Biochemist: What stands out on this target is a phenylalanine in a loop, a large greasy ring for a binder to cover. The protein is a WGR domain-containing protein from a bacterium of the genus Acidisphaera, and the binder is a 68-residue minibinder. Both chains are numbered from their first residue.

Target sequence: MTSLSIKLEARSPAHRCHRAYEIAVSADLFGAWLVEMSYGRIGALVRTKARSFSTADAAAAEVKACMRKRASAPRRIGVAYRLKSAAQHGDWHWPDLDERLCAWFPRSGNAPSCHDFT

Starting design: NKIKKSIEKRYRRLKKMRDKLMAYKKKVLSKKPGKGRKKGMARFKVMMKRFRRKFRKYARRVRRYYSQ

Predicted complex (target, then binder):
């Protein structure tokens, strides 16, 4: 069962950018945590990387590093990643996940930002 | 449906593989330190790499199925 799933897209016709990034965490059957990253063109995530961690905290640190990298995209490539979905389940507990995701990938459109204090 | 049954079947196969790997590891670690135990642990590491590869494939299939 997947314990954490985050899906991002960076889409800009003007910059010819059609990128997708997925990261998922699963508890394996040996008490370790599998972190798997998938990325490439939207609809064709052909590149994958995977790492295993002995603790949930170590897996979370890897996820945070990957998310910080994606959050730097506006400075590096001129196109921001947008959050497409995020969910966590089971024994995976990241209490400030939604707050962190909003800080890294501010929503646009109809939803208020995560830092709206009004 | 067929995709959910395939996922469940793969999970059962992975659990059986885990049980065999745990039993093999226990057997190897019950030996006295030496060349035989070192060889057994090296084989266990290879078997674990194969298991991790299969588990990644399973996890991707589950993720794809429940993301639609």
């Amino acid at each position: 069962m997947t314990s954490l799933s985050i899906k991002l897209e960076a889409r800009s016709p003007a910059h010819r950018c059609h990128r997708a990034y997925e990261i998922a965490v699963s508890a394996d059957l040996f008490g370790a945590w599998l972190v798997e990253m998938s990325y490439g063109r939207i609809g064709a995530l052909v590149r994958t990387k995977a790492r295993s961690f002995s603790t949930a905290d170590a897996a979370a640190a890897e996820v945070k590093a990957c998310m910080r990298k994606r959050a730097s995209a506006p400075r590096r490539i001129g196109v921001a990643y947008r959050l497409k979905s995020a969910a966590q389940h089971g024994d995976w507990h990241w209490p400030d996940l939604d707050e962190r995701l909003c800080a890294w990938f501010p929503r646009s459109g109809n939803a208020p930002s995560c830092h709206d204090f009004t | 449906n067929k995709i959910k049954k395939s996922i469940e079947k793969r999970y059962r196969r992975l659990k059986k593989m885990r049980d065999k790997l745990m039993a093999y590891k226990k057997k190897v670690l019950s030996k006295k330190p030496g060349k035989g135990r070192k060889k057994g642990m090296a084989r266990f590491k290879v078997m674990m790499k194969r298991f991790r590869r299969k588990f990644r494939k399973y996890a991707r299939r589950v993720r794809r199925y429940y993301s639609q």

Structural biologist: That ring is the target's F30, next to L29. Strands nearby add greasy L34 and acidic E36. The binder lays two helices, helix 1 and helix 2, across this patch. Everything here, structures and verdicts alike, is computed; no affinity has been measured.

Biochemist: The first candidate carries three helix 2 edits: F51L, R56K and S67D. How does it fare against the starting design?

Structural biologist: It is predicted to destabilize the complex. In the starting design, the binder's F51 covers the target's L29 and F30, R56 lies against the target's L34, and S67 hydrogen-bonds to the target's K7. The model doesn't settle on a trustworthy placement for the candidate, so its new contacts can't be read. Leucine lacks the flat ring of phenylalanine, which may weaken the cover over F30, but three edits share the result. The starting design remains the current lead.

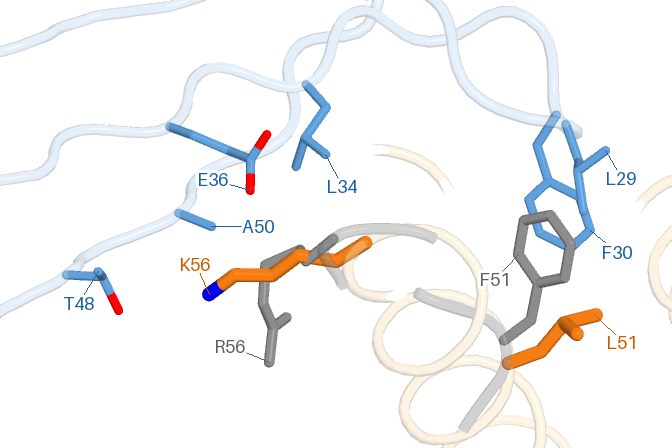
The binder edits R56K and F51L, old side chains gray and new ones orange, with target residues L29, F30, L34, E36, T48 and A50 in blue. Throughout, dashed lines are the polar contacts of just the one model drawn; the discussion ignores those that don't recur across predictions.

Biochemist: Next come M22A on helix 1 with F51L and R56H on helix 2.

Structural biologist: Predicted affinity falls. M22 and F51 both touch the target's F30 in the current lead, while R56 rests on L34. Alanine and leucine probably offer F30 less to hold, though again no reliable pose shows where the new side chains go. The edits can't be separated, and the current lead stays.

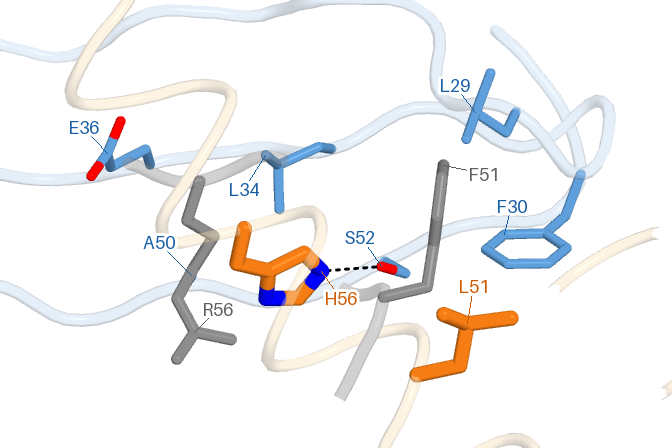
The binder edits R56H and F51L beside target residues L29, F30, L34, E36, A50 and S52.

Biochemist: Now a single edit, R56L on helix 2. It trades a long, charged side chain for a compact, greasy one.

Structural biologist: This edit is predicted to boost binding. R56 lies against the target's L34; L56 keeps that contact and also reaches E36. Elsewhere, the binder's R52 now rests on L34 and R63 on T2, while K15 loosens from L29. A likely reason is that leucine suits greasy L34 better than a charged side chain does. With nothing else changed, the gain belongs to this edit, and the candidate becomes the current lead.

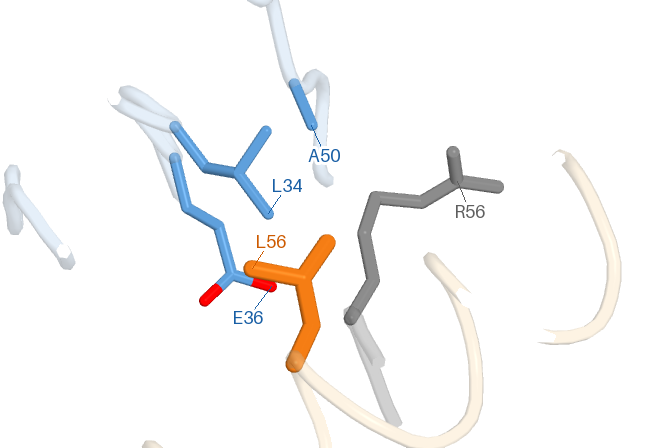
The binder edit R56L with target residues L34, E36 and A50.

Biochemist: Another single edit, L14S on helix 1, swaps a greasy side chain for a small polar one.

Structural biologist: The complex is predicted to be less stable with it. L14 only grazes the target's L29, and S14 does the same, so the direct contact hardly changes. The visible loss is at the binder's F55, which no longer rests on L34. How position 14 causes that isn't clear from the contacts. The edit is dropped.

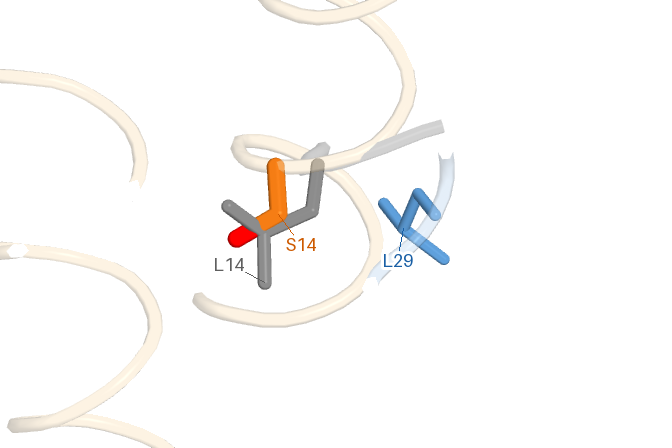
The binder edit L14S with target residue L29.

Biochemist: The following candidate combines K2R on helix 1 with R37Y and F51Y on helix 2.

Structural biologist: It is predicted to stabilize the complex. Positions 2 and 37 have no steady contact with the target before or after. At position 51, phenylalanine covers L29 and F30; tyrosine stays on F30, touches D28, and its side chain hydrogen-bonds to the backbone of L29. Tyrosine plausibly helps by keeping a ring while adding a polar group, but no candidate isolates it from its two companions. All three edits are carried forward in the new current lead.

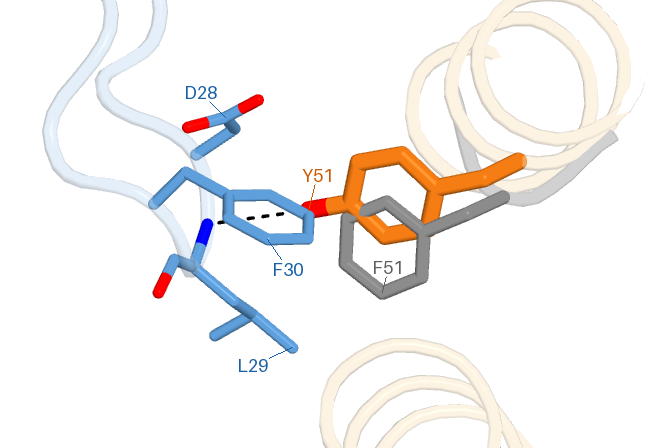
The binder edit F51Y with target residues D28, L29 and F30.

Biochemist: What about R52H and L56R together, both on helix 2? The second restores the starting arginine at position 56.

Structural biologist: Predicted affinity falls sharply. R52 rests on the target's L34, but H52 only brushes D28. L56 touches L34 and E36; R56 touches L34 and A50 instead. The binder's Y51 also leaves D28, and F55 leaves A27. Returning a charge to a greasy spot probably costs something, in line with the gain from R56L alone, but R52H may share the blame. The current lead is unchanged.

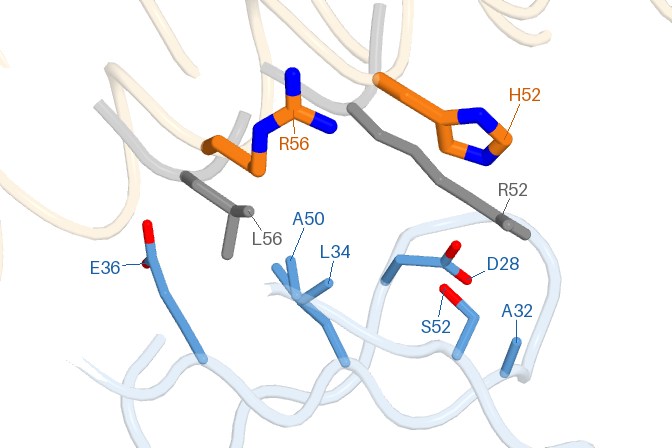
The binder edits L56R and R52H with target residues D28, A32, L34, E36, A50 and S52.

Biochemist: One edit per helix now: M22Q on helix 1 and R63H on helix 2.

Structural biologist: Predicted binding stays about level. Q22 still lies on the target's F30, as M22 does. R63 touches T2 and forms a salt bridge with E36; H63 keeps T2 but loses the salt bridge. Either both positions tolerate these swaps or a small gain offsets a small loss, and the pair can't tell us which. With no clear gain, the current lead stays.

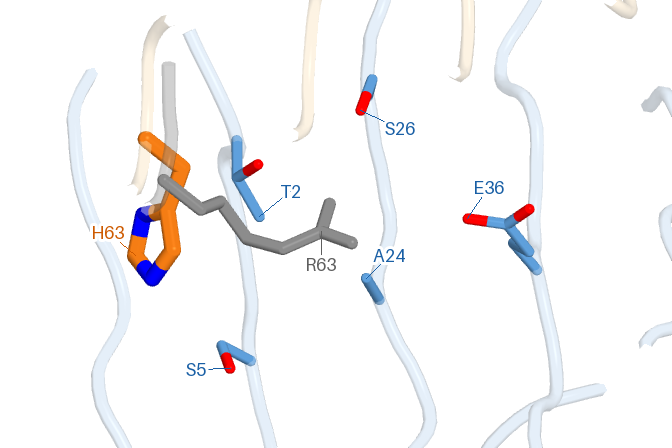
The binder edit R63H with target residues T2, S5, A24, S26 and E36.

Biochemist: Three helix 2 edits follow: M48A, L56F and R60Q.

Structural biologist: This combination is predicted to diminish binding by a wide margin. In the current lead, M48 covers the target's F30, L56 rests on L34 and E36, and R60 forms a salt bridge with E36. Glutamine has no charge to offer E36, which may be part of the problem. Without a dependable pose or separate tests, the shares can't be assigned. None of the edits is kept.

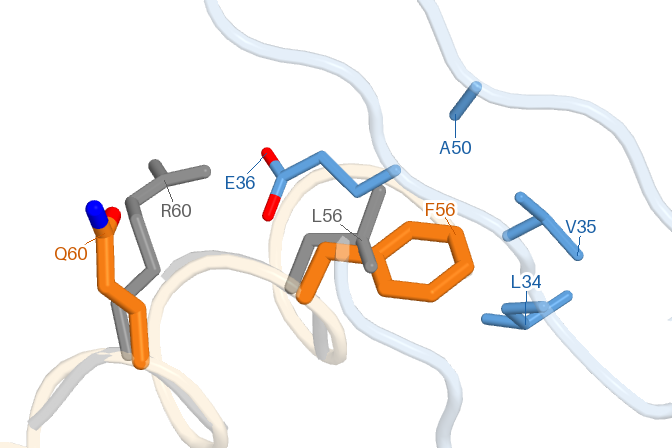
The binder edits L56F and R60Q, with the variant laid onto the earlier design's pose, and target residues L34, V35, E36 and A50.

Biochemist: Then L56Q, R60D and R63I, again all on helix 2.

Structural biologist: The complex is predicted to be strongly destabilized. L56 touches the target's L34 and E36, while R60 and R63 both form salt bridges with E36. D60 would bring a negative charge towards an already negative residue, so repulsion is a reasonable suspect. The modelled pose is too uncertain to confirm it, and the other two edits may contribute. The current lead holds.

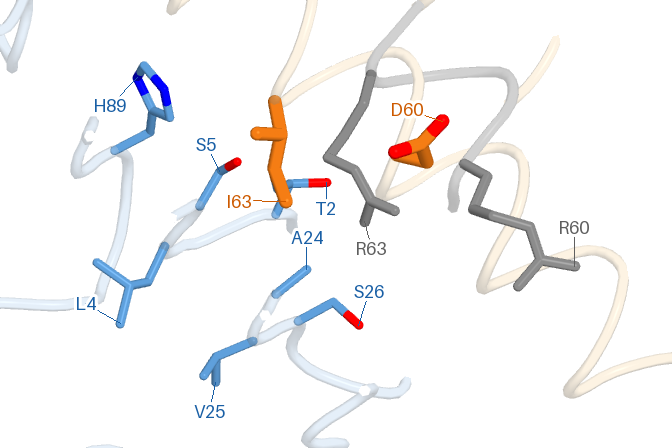
The binder edits R63I and R60D with target residues T2, L4, S5, A24, V25, S26 and H89.

Biochemist: The next set is R18G on helix 1 with R52E and A59P on helix 2.

Structural biologist: Predicted affinity drops by a large amount. R18 lies on the target's L29 and F30, R52 on L34, and A59 merely grazes T2 and S26. Proline tends to disrupt a helix, so A59P could disturb more than its own slight contact. The new placement is unreliable, and the three edits remain entangled. The current lead stays as it is.

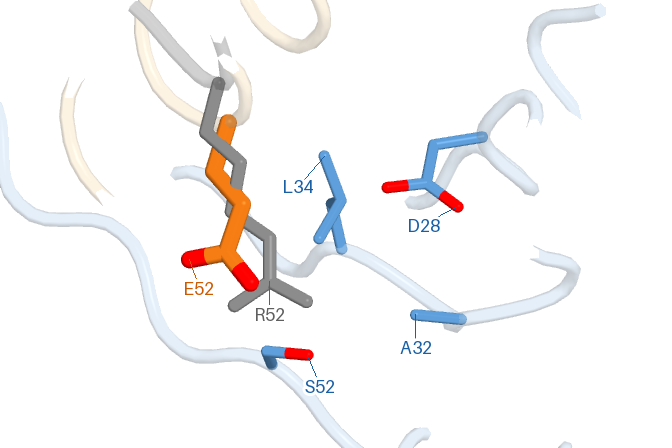
The binder edit R52E, with the variant laid onto the earlier design's pose, and target residues D28, A32, L34 and S52.

Biochemist: M48E comes alone, putting an acidic side chain on helix 2 in place of a greasy one.

Structural biologist: By itself, this edit is predicted to destabilize the complex severely. M48 rests on the target's F30, whereas E48 finds no steady contact. A negative charge is probably a poor substitute for a greasy side chain beside that ring. Here the loss can be pinned on one position. M48 stays in the current lead.

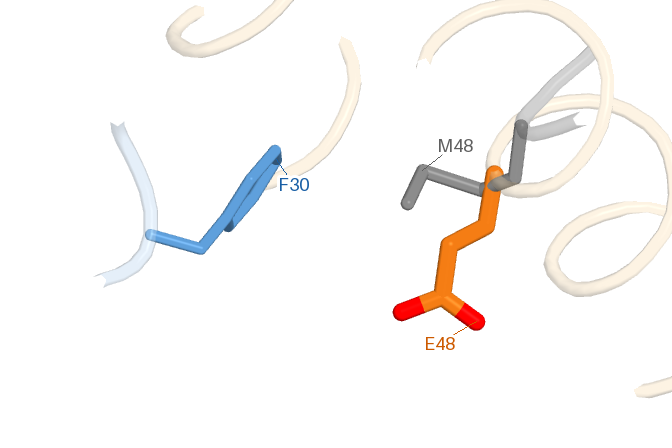
The binder edit M48E with target residue F30.

Biochemist: Consider L21I on helix 1 with Y51F and L56A on helix 2.

Structural biologist: Binding is predicted to weaken. I21 still covers the target's F30, just as L21 does. F51 keeps F30 and gains L29, but gives up D28 and the hydrogen bond to L29's backbone. A56 only grazes L34, E36 and A50, and the binder's R52 comes away from L34. Alanine is probably too short to replace leucine's contacts, though Y51F may also contribute. The current lead is retained.

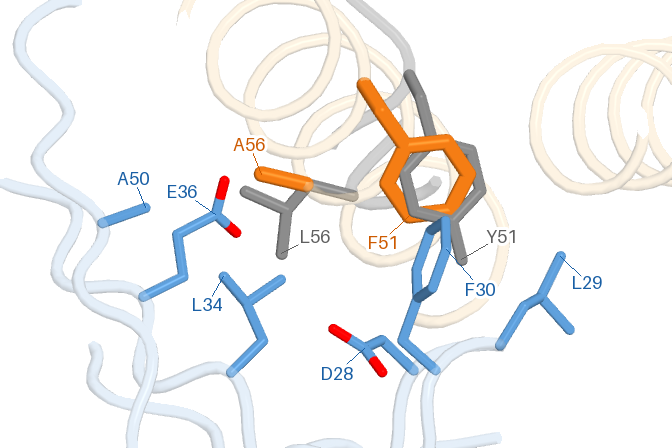
The binder edits Y51F and L56A with target residues D28, L29, F30, L34, E36 and A50.

Biochemist: Now Y51F and F55R, both on helix 2.

Structural biologist: Predicted affinity falls heavily. F55 sits against the target's M1, A27, D28 and L34, while Y51 touches D28 and F30 and hydrogen-bonds to L29's backbone. Arginine puts a charge where a greasy ring meets mostly greasy neighbours, a likely handicap. No firm pose emerges, and Y51F clouds the attribution. Neither edit is adopted.

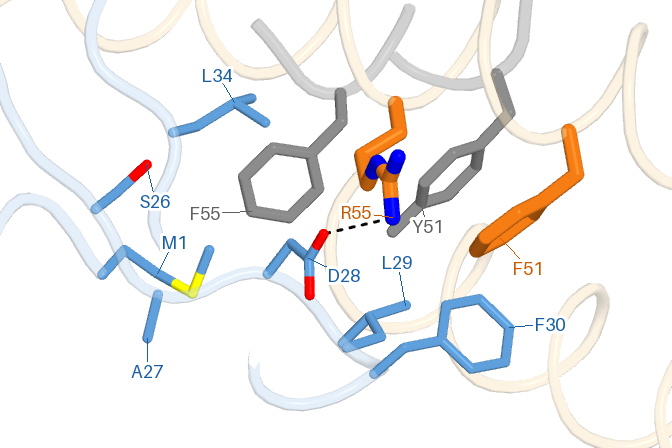
The binder edits F55R and Y51F with target residues M1, S26, A27, D28, L29, F30 and L34.

Biochemist: The next candidate has F55K and R63N, also on helix 2.

Structural biologist: It is predicted to diminish binding greatly. Lysine, too, replaces F55's ring with a charged chain, probably a poor match for M1, A27 and L34 on the target. R63N also removes the positive charge that pairs with E36. The model gives no secure view of either new side chain, so their separate costs are unknown. The current lead carries on.

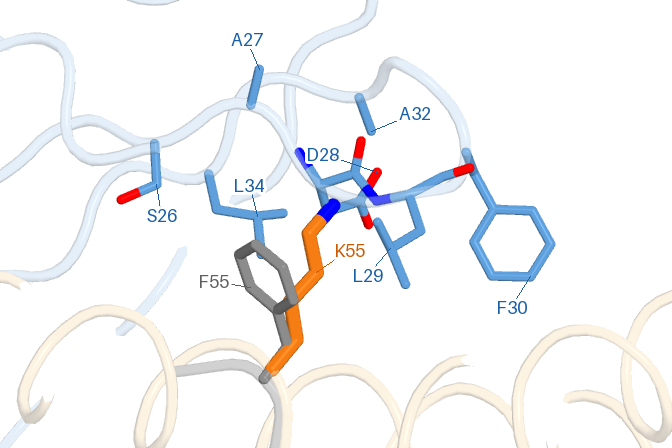
The binder edit F55K, with the variant laid onto the earlier design's pose, and target residues S26, A27, D28, L29, F30, A32 and L34.

Biochemist: Three more on helix 2: Y51F, Y58W and A59L.

Structural biologist: The complex is predicted to lose stability. F51 covers the target's L29 and F30 but gives up D28 and the hydrogen bond to L29's backbone. W58 only skims M1, where Y58 makes a steadier contact. L59 settles on S26 and the binder's L56 reaches A50, yet F55 slips off A27. The lost hydrogen bond may matter, but the edits aren't separated. The current lead stands.

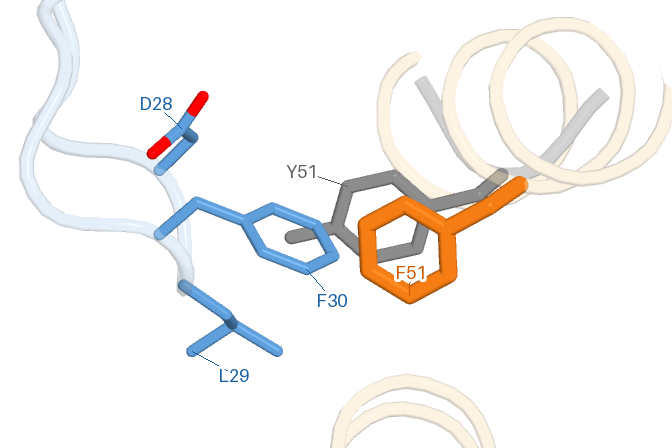
The binder edit Y51F with target residues D28, L29 and F30.

Biochemist: Y51F returns with R60Q, both on helix 2.

Structural biologist: Predicted affinity falls far below that of the current lead. F51 again covers L29 and F30 without the hydrogen bond. Q60 still touches the target's E36 and hydrogen-bonds to it, but the salt bridge is gone. Losing the opposite charge is a plausible reason, although Y51F is present too. Both edits are set aside.

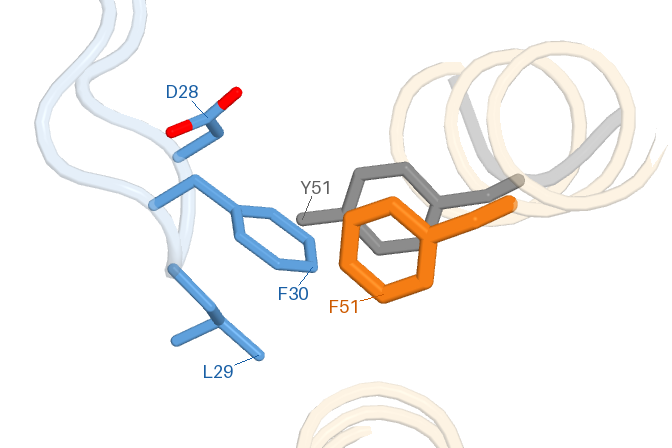
The binder edit Y51F with target residues D28, L29 and F30.

Biochemist: Consider M22R on helix 1 and R64A on helix 2. One adds a positive charge and the other removes one.

Structural biologist: Together they are predicted to stabilize the complex. The contacts don't explain why: M22 rests on the target's F30, while R22 only brushes L29 and F30, and position 64 has no steady contact either way. Nor can the pair be split. Both edits enter the new current lead.

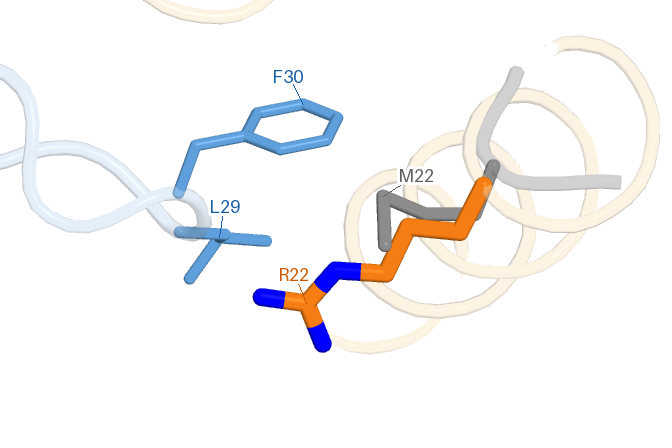
The binder edit M22R with target residues L29 and F30.

Biochemist: And L14S, K15Y and Y24F, all on helix 1?

Structural biologist: This trio is predicted to weaken binding by a large margin. S14 grazes the target's L29 as L14 does, and position 24 has no steady contact. Y15 rests on L29 where K15 only grazes it, and the binder's F55 gains L29 as well. Extra contacts therefore accompany a much poorer prediction, which the contacts can't explain. L14S also loses when tried alone, so it may contribute. The current lead is kept.

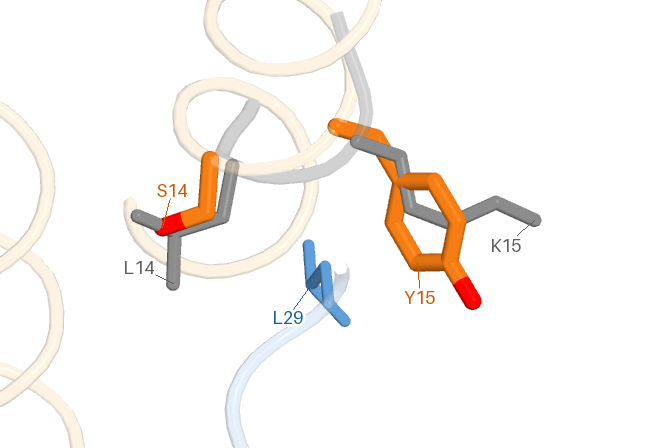
The binder edits K15Y and L14S with target residue L29.

Biochemist: Which design is the overall best, then?

Structural biologist: The one carrying R56L, then K2R, R37Y and F51Y, then M22R and R64A. It is predicted to bind far better than the starting design, though whether it really binds is unknown.

Final design: NRIKKSIEKRYRRLKKMRDKLRAYKKKVLSKKPGKGYKKGMARFKVMMKRYRRKFLKYARRVRAYYSQ

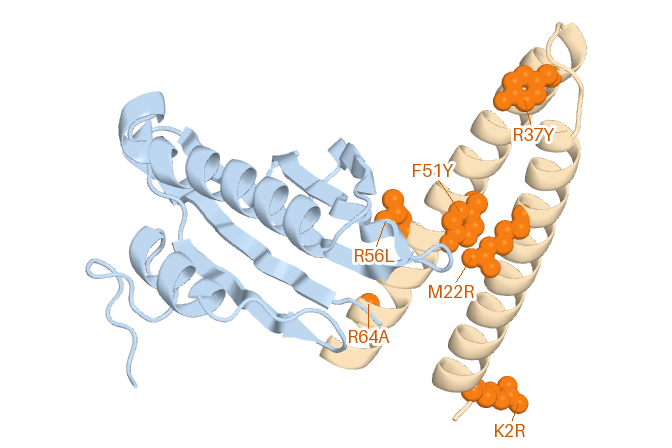
The whole final complex, target pale blue and binder pale orange, with side chains that differ from the start shown as orange spheres.

Biochemist: What does this target want from a binder?

Structural biologist: Around the target's L29 and F30, the predictions favor greasy cover. M48 is the clearest case, since M48E alone is heavily penalized. Y11, R18 and L21 also lie here. At position 51 they favor an aromatic ring, with tyrosine ahead of phenylalanine, though always alongside other edits. Position 22 is more forgiving: glutamine and arginine both appear in candidates that hold level or improve.

Biochemist: And around L34 and E36?

Structural biologist: Leucine is favored at position 56, where replacing arginine helps by itself. Alanine, glutamine and phenylalanine there appear only in losing combinations. F55 should stay large, aromatic and uncharged; both charged replacements come in heavily penalized pairs. R52 rests on L34, and its histidine and glutamate replacements also sit in poor combinations.

For E36, keep a positive charge at position 60; every candidate without it does far worse, always with other edits present. R63 adds a second salt bridge, but histidine there, paired with M22Q, holds level, so its need is less certain.

Biochemist: What should be avoided?

Structural biologist: The predictions disfavor an acid at position 48, and suggest being wary of one facing E36. They also speak against serine at position 14, even though that residue hardly touches the target. Proline at position 59 is a risk within a helix. And don't simply count contacts: the predictions sometimes improve as contacts thin, and worsen as they grow.